# Shaping a minibinder against NusA

The binding site on the probable transcription termination protein NusA poses a problem of mixed chemistry. Arginines and lysines lie among aliphatic side chains, tyrosines and exposed backbone, so a binder has to cover nonpolar surface without stranding charged or hydrogen-bonding groups away from water.

Target sequence: MTRGIKFDKRTMELIQLFDTITGATTLDCVVFEEDDGSERICYMVNRKDLGKAIGKNGINVKKLREKLGKKIEVIAYSKELNKFIRYLLYPAKIERVEEQQRTDDKKVLIITVRPKDKGIAIGKNGRNIKKANVFIQRHTDVDSMVINMNE

Starting binder, 92 residues: EKFDIESLLSLISEFFSGGGKKSKELKQRFLNALGKVIEKVDDEDQIALMQIIQAIAENDDGDDDDVAQFEAELDHLSDSTLESLFEFLRSQ

Backbone model:
Amino acid sequence: MTRGIKFDKRTMELIQLFDTITGATTLDCVVFEEDDGSERICYMVNRKDLGKAIGKNGINVKKLREKLGKKIEVIAYSKELNKFIRYLLYPAKIERVEEQQRTDDKKVLIITVRPKDKGIAIGKNGRNIKKANVFIQRHTDVDSMVINMNE
Amino acid sequence: EKFDIESLLSLISEFFSGGGKKSKELKQRFLNALGKVIEKVDDEDQIALMQIIQAIAENDDGDDDDVAQFEAELDHLSDSTLESLFEFLRSQ
């Protein structure tokens, strides 16, 4: 799953810096462009490395932000799909995950979140659900997740 | 006397309402409290606390979306964890 991902030179440099500063092992790194043209760098680590990656009082996140001049996000990976979805959509509380009935070979999940958390799950201009979909597609056999708007 | 999530949200809102020295001191107090509580709690609460720590450390500015996100993050914490956090903050 994560084994098949190839990183370009910039991404490899970002990973090397992260691993050096945090002592954690980066499983994935994706740079997202915000609406204002700024960048956010998202690092994925195993759940066991999450505390090390963030550091006491967030010191490692602060160091990375200072060094790179970009927003930094650390997210946890789990091989357990439902845990991984929870991590990707955190802090939205997930009530239900359902596979959509389809006639093609695509695997689409319908995610029902607590109604007050729909905005958080989707994020401003859809950025959170877009980010979550990038990682789910890279690390699982799921083709997409959609937030259930009918509940 | 009795803690509630609203008191913690009020404190977090102060982080983002001003960008000055007071806001920085409040963030540091909150980070210290989170760090003391995190070792005493179960795995789910540790994840929530780590995410809160990350959000505070990464974000120096705020908008209405940040407050809603912190509310959702605090909603993940058990009552015992919230009580412990509030007790440490009071002891400042």

The binder meets the site mainly through helices 3 and 4, with a smaller contribution from helix 2. Each variant is made from the best design so far and compared with it. All structures and changes in binding described here come from computation, and none has been measured.

## 1. D43F, I47V, Q69L and E73D

In binder helix 3, D43 forms a salt bridge with target R47, and I47 rests against target R47 and Y87. In helix 4, Q69 touches target P91, while E73 covers target Y90 and P91.

The variant ranks worse and is set aside. F43 still touches target R47 but cannot pair with its charge, a role that binder E44 takes up. L69 stays on target P91, whereas the shorter V47 loses target R47 and D73 loses target P91. Thinner packing may be the cost, though no single replacement can be blamed.

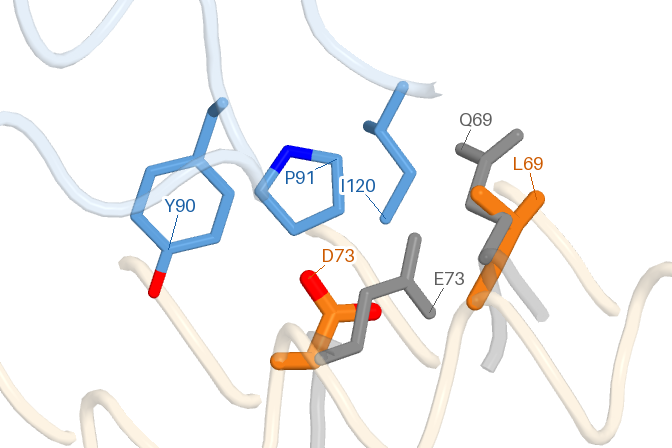
E73D and Q69L beside target Y90, P91 and I120, with old side chains in gray, new ones in orange and target residues in blue. Each close-up shows one of several predicted models, with close polar atoms joined by dashes; only those that persist from model to model count as bonds in the text.

## 2. E58Q

Binder E58, in helix 3, lies against target V61, K71 and I72. It forms a salt bridge with target R65 and a hydrogen bond to the backbone of target I72.

The modelled interaction gets stronger, and E58Q is carried forward. Glutamine gives up the salt bridge but keeps the bond to target I72 and sits against target V61 and R65. Elsewhere, binder D43 and Q46 gain hydrogen bonds to target Y87 and R47, respectively. A neutral side chain is probably easier to bury in this partly nonpolar spot, since a salt bridge does not always repay the cost of stripping water from a charge.

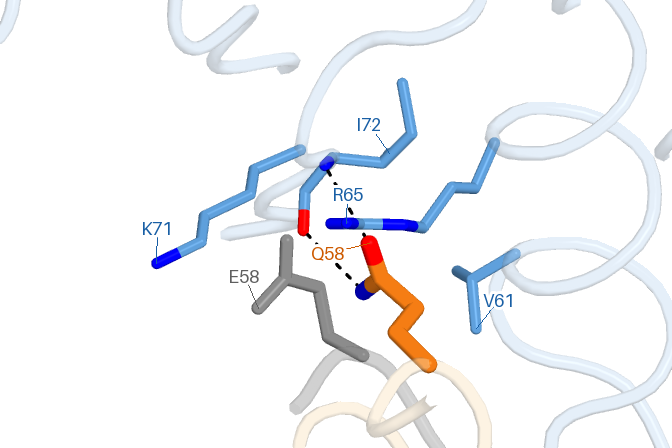
E58Q among target V61, R65, K71 and I72.

## 3. D43E

Binder D43 now pairs with target R47 and hydrogen-bonds to target Y87. Glutamate carries the same charge on a chain one carbon longer.

This replacement is predicted to weaken binding, so D43 stays. E43 keeps the salt bridge but loses the bond to target Y87, and binder Q46, Q51 and H76 also lose hydrogen bonds to the target. With charge unchanged, the extra length and flexibility are the likely problem.

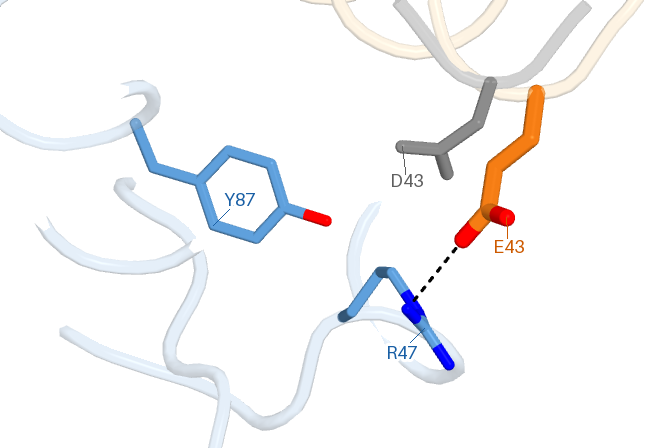
D43E with target R47 and Y87.

## 4. Q54S

From helix 3, binder Q54 touches target I54, V61 and V74 and hydrogen-bonds to the backbone of that last residue.

The variant ranks about the same and is not adopted. Serine reaches only target I54, while a salt bridge appears between binder D66 and target K71, and binder A72 meets target P91. Those gains may offset the loss, or the glutamine's contacts may be worth less than they appear.

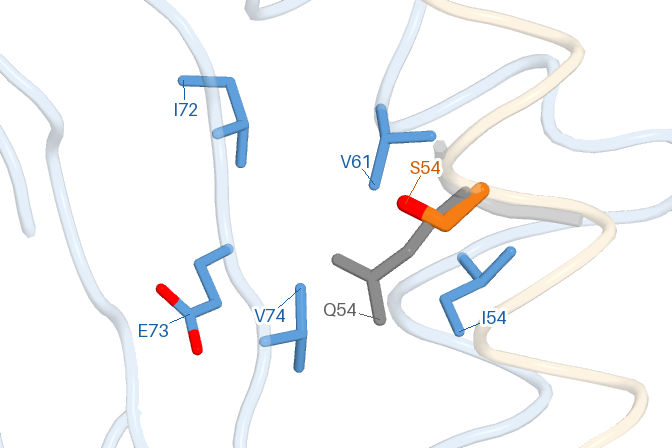
Q54S facing target I54, V61, I72, E73 and V74.

## 5. Q69M

In the best design so far, binder Q69 only grazes target P91. Methionine offers a flexible, nonpolar chain of similar size.

Predicted binding is essentially unchanged, and Q69 remains. M69 finds no lasting contact with the target, which suggests that added hydrophobicity does little without a surface to cover.

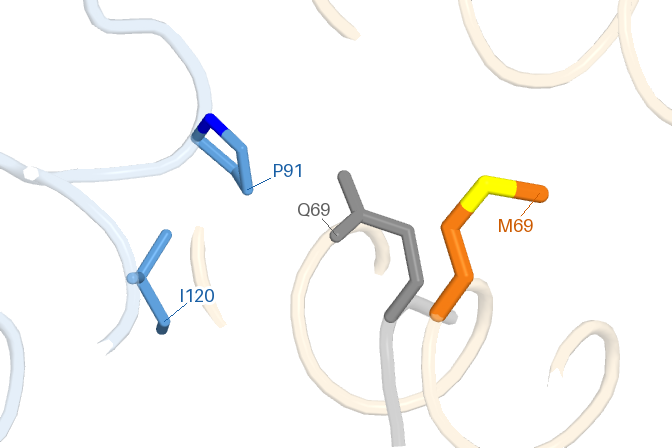
Q69M near target P91 and I120.

## 6. I47H, D65E and D75E

Binder I47 contacts target R47 and Y87. In helix 4, D65 has no stable partner on the target, and D75 forms salt bridges with target R114 and K116.

Together these replacements are predicted to strengthen binding, and all three are kept. H47 extends its contacts to target Y90. E75 retains its salt bridges and adds a backbone hydrogen bond with target K93, while E65 remains unengaged. A polar ring beside the tyrosines and a longer reach toward the basic residues could both help, but their effects cannot be separated. The hydrogen bond from binder D43 to target Y87 disappears here too, so it seems dispensable.

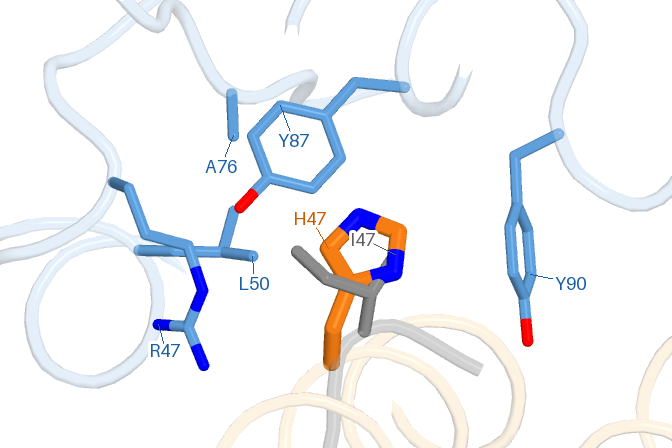
I47H amid target R47, L50, A76, Y87 and Y90.

## 7. H47T, I53H, Q69Y and H76F

Binder H47 touches target R47, Y87 and Y90, while binder I53 and Q69 meet target N57 and P91, respectively. Binder H76 nestles against target Y90, P91 and K93 and hydrogen-bonds to the proline's backbone.

The variant ranks far worse and is discarded. Its placement on the target is too uncertain for new contacts to be read. Phenylalanine cannot make histidine's side-chain hydrogen bond, and threonine has no ring to offer the tyrosines, but these are only possible explanations.

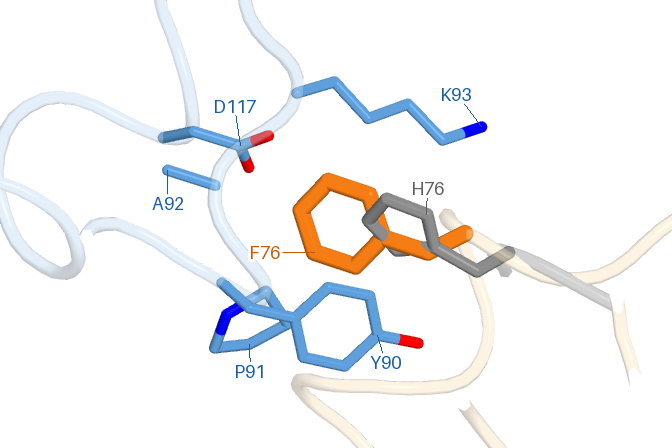
H76F near target Y90, P91, A92, K93 and D117, with the variant superimposed on the earlier design's pose.

## 8. D43E, M50Y, A57L and Q69V

Binder D43 pairs with target R47, and binder M50 lies across target L50, G51 and I54. The binder's small A57 sits against target G58, and its Q69 touches target P91.

Here the modelled interaction gets weaker, and nothing is retained. The new side chains keep their predecessors' partners, and L57 adds target V61. However, binder L31 and I53 both lose target N57, as though added bulk nudges the helices away. D43E, already unfavorable alone, may also account for the decline.

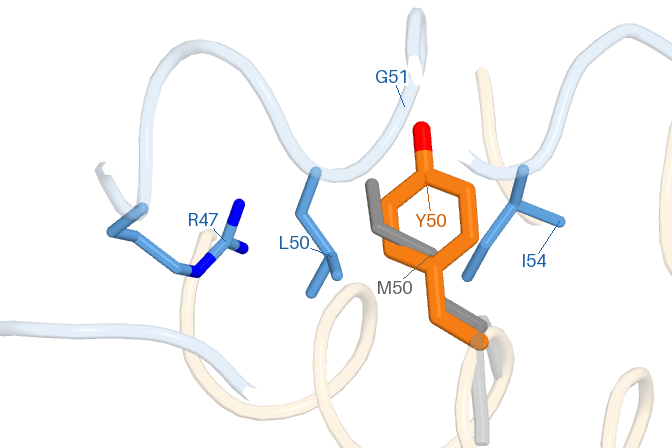
M50Y against target R47, L50, G51 and I54.

## 9. H47F, Q54D and E75F

Binder H47 lies against target R47, Y87 and Y90. Binder Q54 bonds to the backbone of target V74, and binder E75 engages target K93, R114 and K116.

The combination ranks worse, leaving the best design so far unchanged. F47 adds a contact with target L50, but D54 touches only target I54, and F75 merely brushes target R114. Losing the salt bridges at binder position 75 is a plausible cause, as is placing a charge by nonpolar surface at position 54.

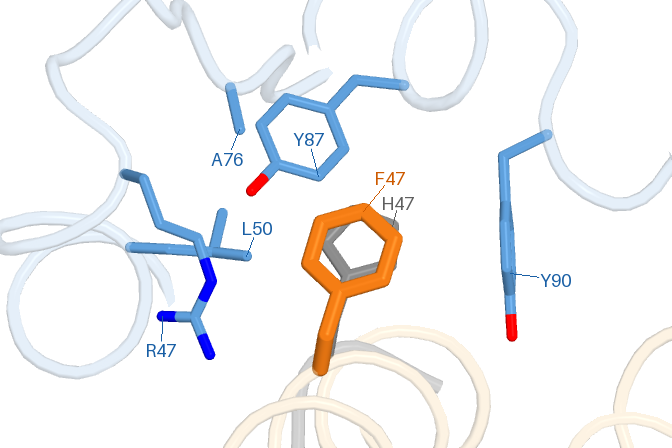
H47F with target R47, L50, A76, Y87 and Y90.

## 10. D43E, Q51V, A57W and Q69W

Along binder helix 3, D43 pairs with target R47, Q51 leans on target Y90, and A57 faces target G58. Binder Q69 contacts target P91.

Binding is predicted to weaken sharply, and the variant is dropped. E43 loses the salt bridge, while V51 and W69 keep the old partners. W57 spreads to target N57, K62 and R65, and binder L31 loses target N57. Tryptophan may be too large opposite a glycine, although the other replacements cloud that reading. Extra contacts need not mean a better fit.

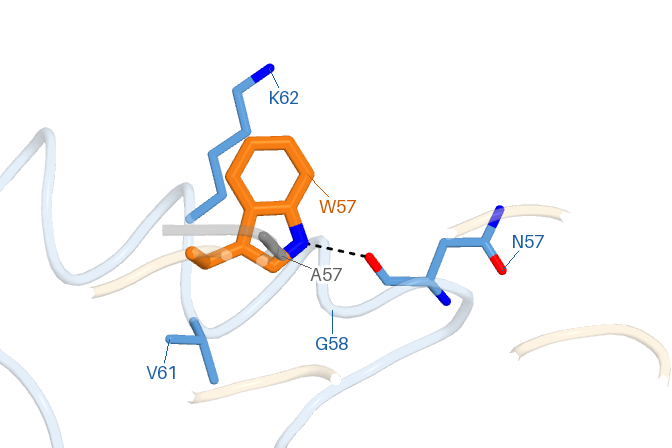
A57W opposite target N57, G58, V61 and K62.

## 11. Q51M, Q58V, V67M and Q69N

Binder Q51 touches target Y90, and binder Q58 lies against target R65 and I72, bonding to the latter's backbone. In helix 4, V67 has no persistent target contact and Q69 meets target P91.

This variant ranks better, and all four replacements are carried forward. M51 stays on target Y90. V58 gives up target I72, rests on target V61 and uses its own backbone to bond with target R65. M67 remains unengaged, and N69 only skims target P91 and I120. Nonpolar packing at binder positions 51 and 58 is the likeliest benefit, though neither replacement is tested alone.

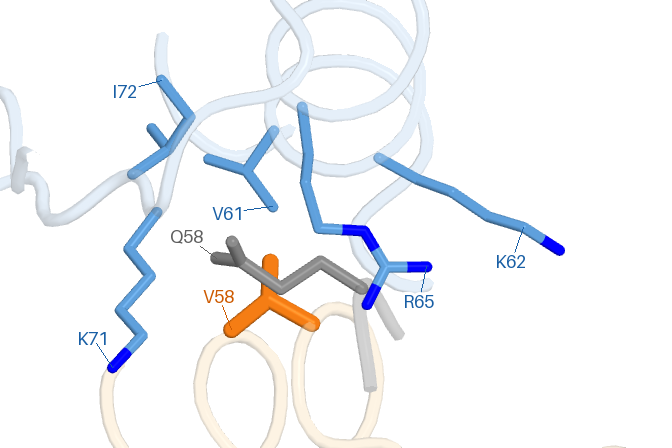
Q58V beside target V61, K62, R65, K71 and I72.

## 12. A48L, I53V, Q54N and A57V

All four positions lie in binder helix 3. A48 lightly touches target Y90, I53 meets target N57, Q54 contacts target I54 and V74, and A57 faces target G58.

The modelled interaction gets much weaker, so the set is rejected. L48 settles on target Y90 as binder H47 loses it, and V53 stays on target N57. N54 no longer reaches target V74, and V57 trades target G58 for K62 and R65. Enlarging the two alanines may alter how the helix sits.

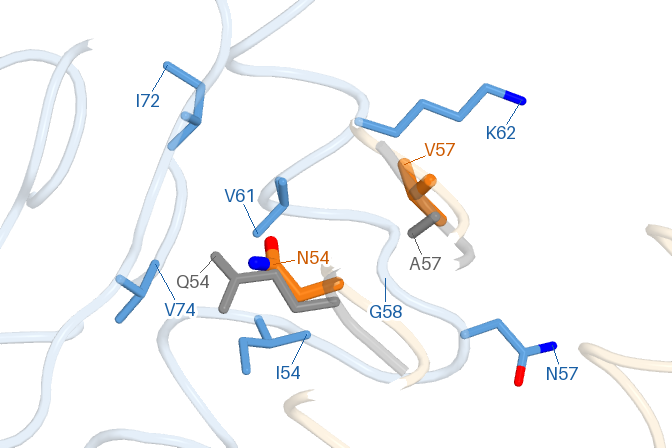
Q54N and A57V near target I54, N57, G58, K62 and V74.

## 13. Q54S

Serine is now tried in a binder that carries V58. Binder Q54 still contacts target I54 and V74, with a hydrogen bond to the valine's backbone.

Once again the ranking hardly moves, and Q54 stays. S54 touches only target I54, this time with no gains elsewhere. The hydrogen bond therefore seems to contribute little, and its loss alone is unlikely to explain variants 9 and 12.

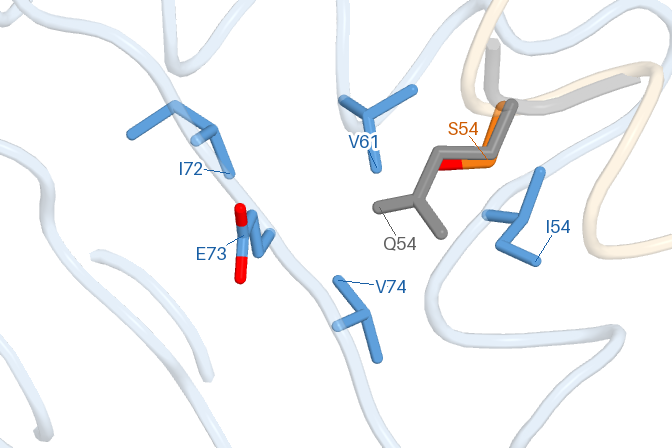
Q54S alongside target I54, V61, I72, E73 and V74.

## 14. L77N

Binder L77 sits in the loop after helix 4 and makes no sustained contact with the target.

This single replacement is predicted to weaken binding greatly, and L77 is retained. N77 touches target P91, but binder A72 loses that proline, binder E75 loses its salt bridge to target R114, and binder H47 leaves target R47. A few new contacts from helix 3 do not compensate. The leucine probably supports the binder's own fold, holding its neighbors in position.

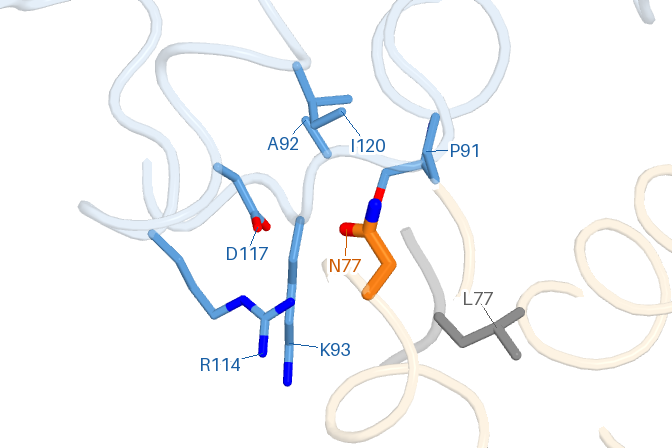
L77N near target P91, K93, R114 and I120, with the old binder superimposed on the new pose.

## 15. L31A, D60Q, E65D and E75L

Binder L31, in helix 2, touches target N57. The other three binder residues now form salt bridges: loop residue D60 with target R65, E65 with target R127, and E75 with target R114 and K116.

The variant ranks far worse and is not kept. A31 still reaches target N57, but Q60 has no stable partner, D65 only grazes target K124, and L75 scarcely meets target R114. The lost charge pairs are the likely cause, despite a new one between binder D43 and target R86, though their individual shares are unknown.

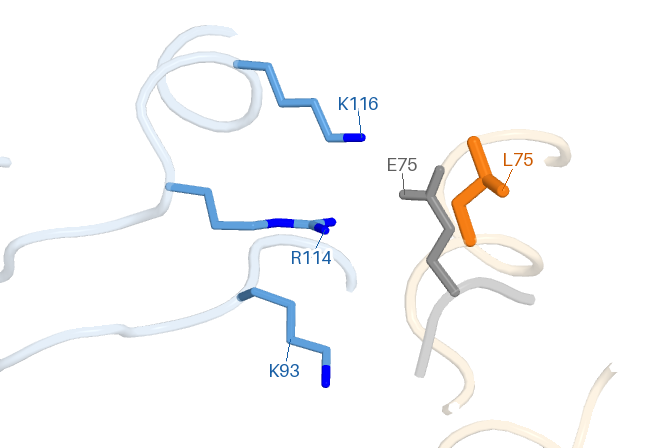
E75L with target K93, R114 and K116.

## The final design

Variant 11 is the overall best. It ranks far better than the start, and its interface is predicted with confidence. Relative to the starting binder, it carries I47H, Q51M, E58V, D65E, V67M, Q69N and D75E.

Final sequence: EKFDIESLLSLISEFFSGGGKKSKELKQRFLNALGKVIEKVDDEDQHALMMIIQAIAVNDDGDDEDMANFEAELEHLSDSTLESLFEFLRSQ

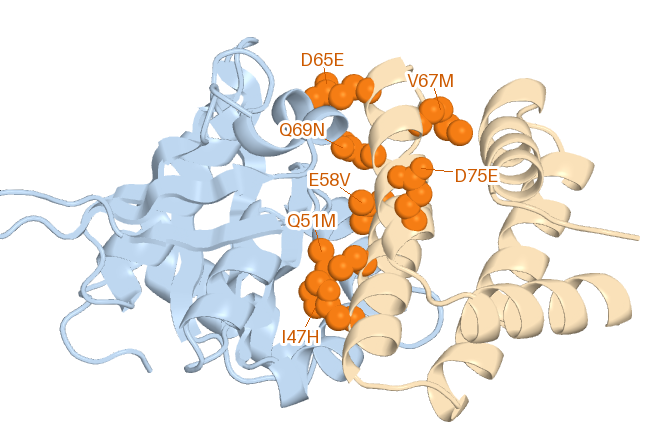
The final complex, with the target in pale blue, the binder in pale orange and side chains that differ from the start as orange spheres.

## What this target wants from a binder

The predictions favor a largely uncharged face on helix 3. The clearest case is binder position 58, near target V61, where glutamine ranks above glutamate and valine appears in the best combination. Binder H47 and M51 cover the target's tyrosines, and binder M50 covers target L50 and G51. Binder H76 holds the loop around target P91, while binder L31, N32 and I53 surround target N57. None of these latter positions is tested alone.

Around that face, the predictions favor acidic side chains: binder D43 for target R47, D60 for target R65, E65 for target R127, and E75 for target R114 and K116. At binder position 43, aspartate is preferred to glutamate. Positions 54 and 69 are more forgiving, tolerating serine and methionine, respectively.

The predictions argue against stripping away those acids or enlarging binder A57 opposite target G58, although both warnings rest on combined replacements. They also favor keeping leucine at binder position 77, where the polar asparagine is costly even though the leucine makes no lasting contact with the target.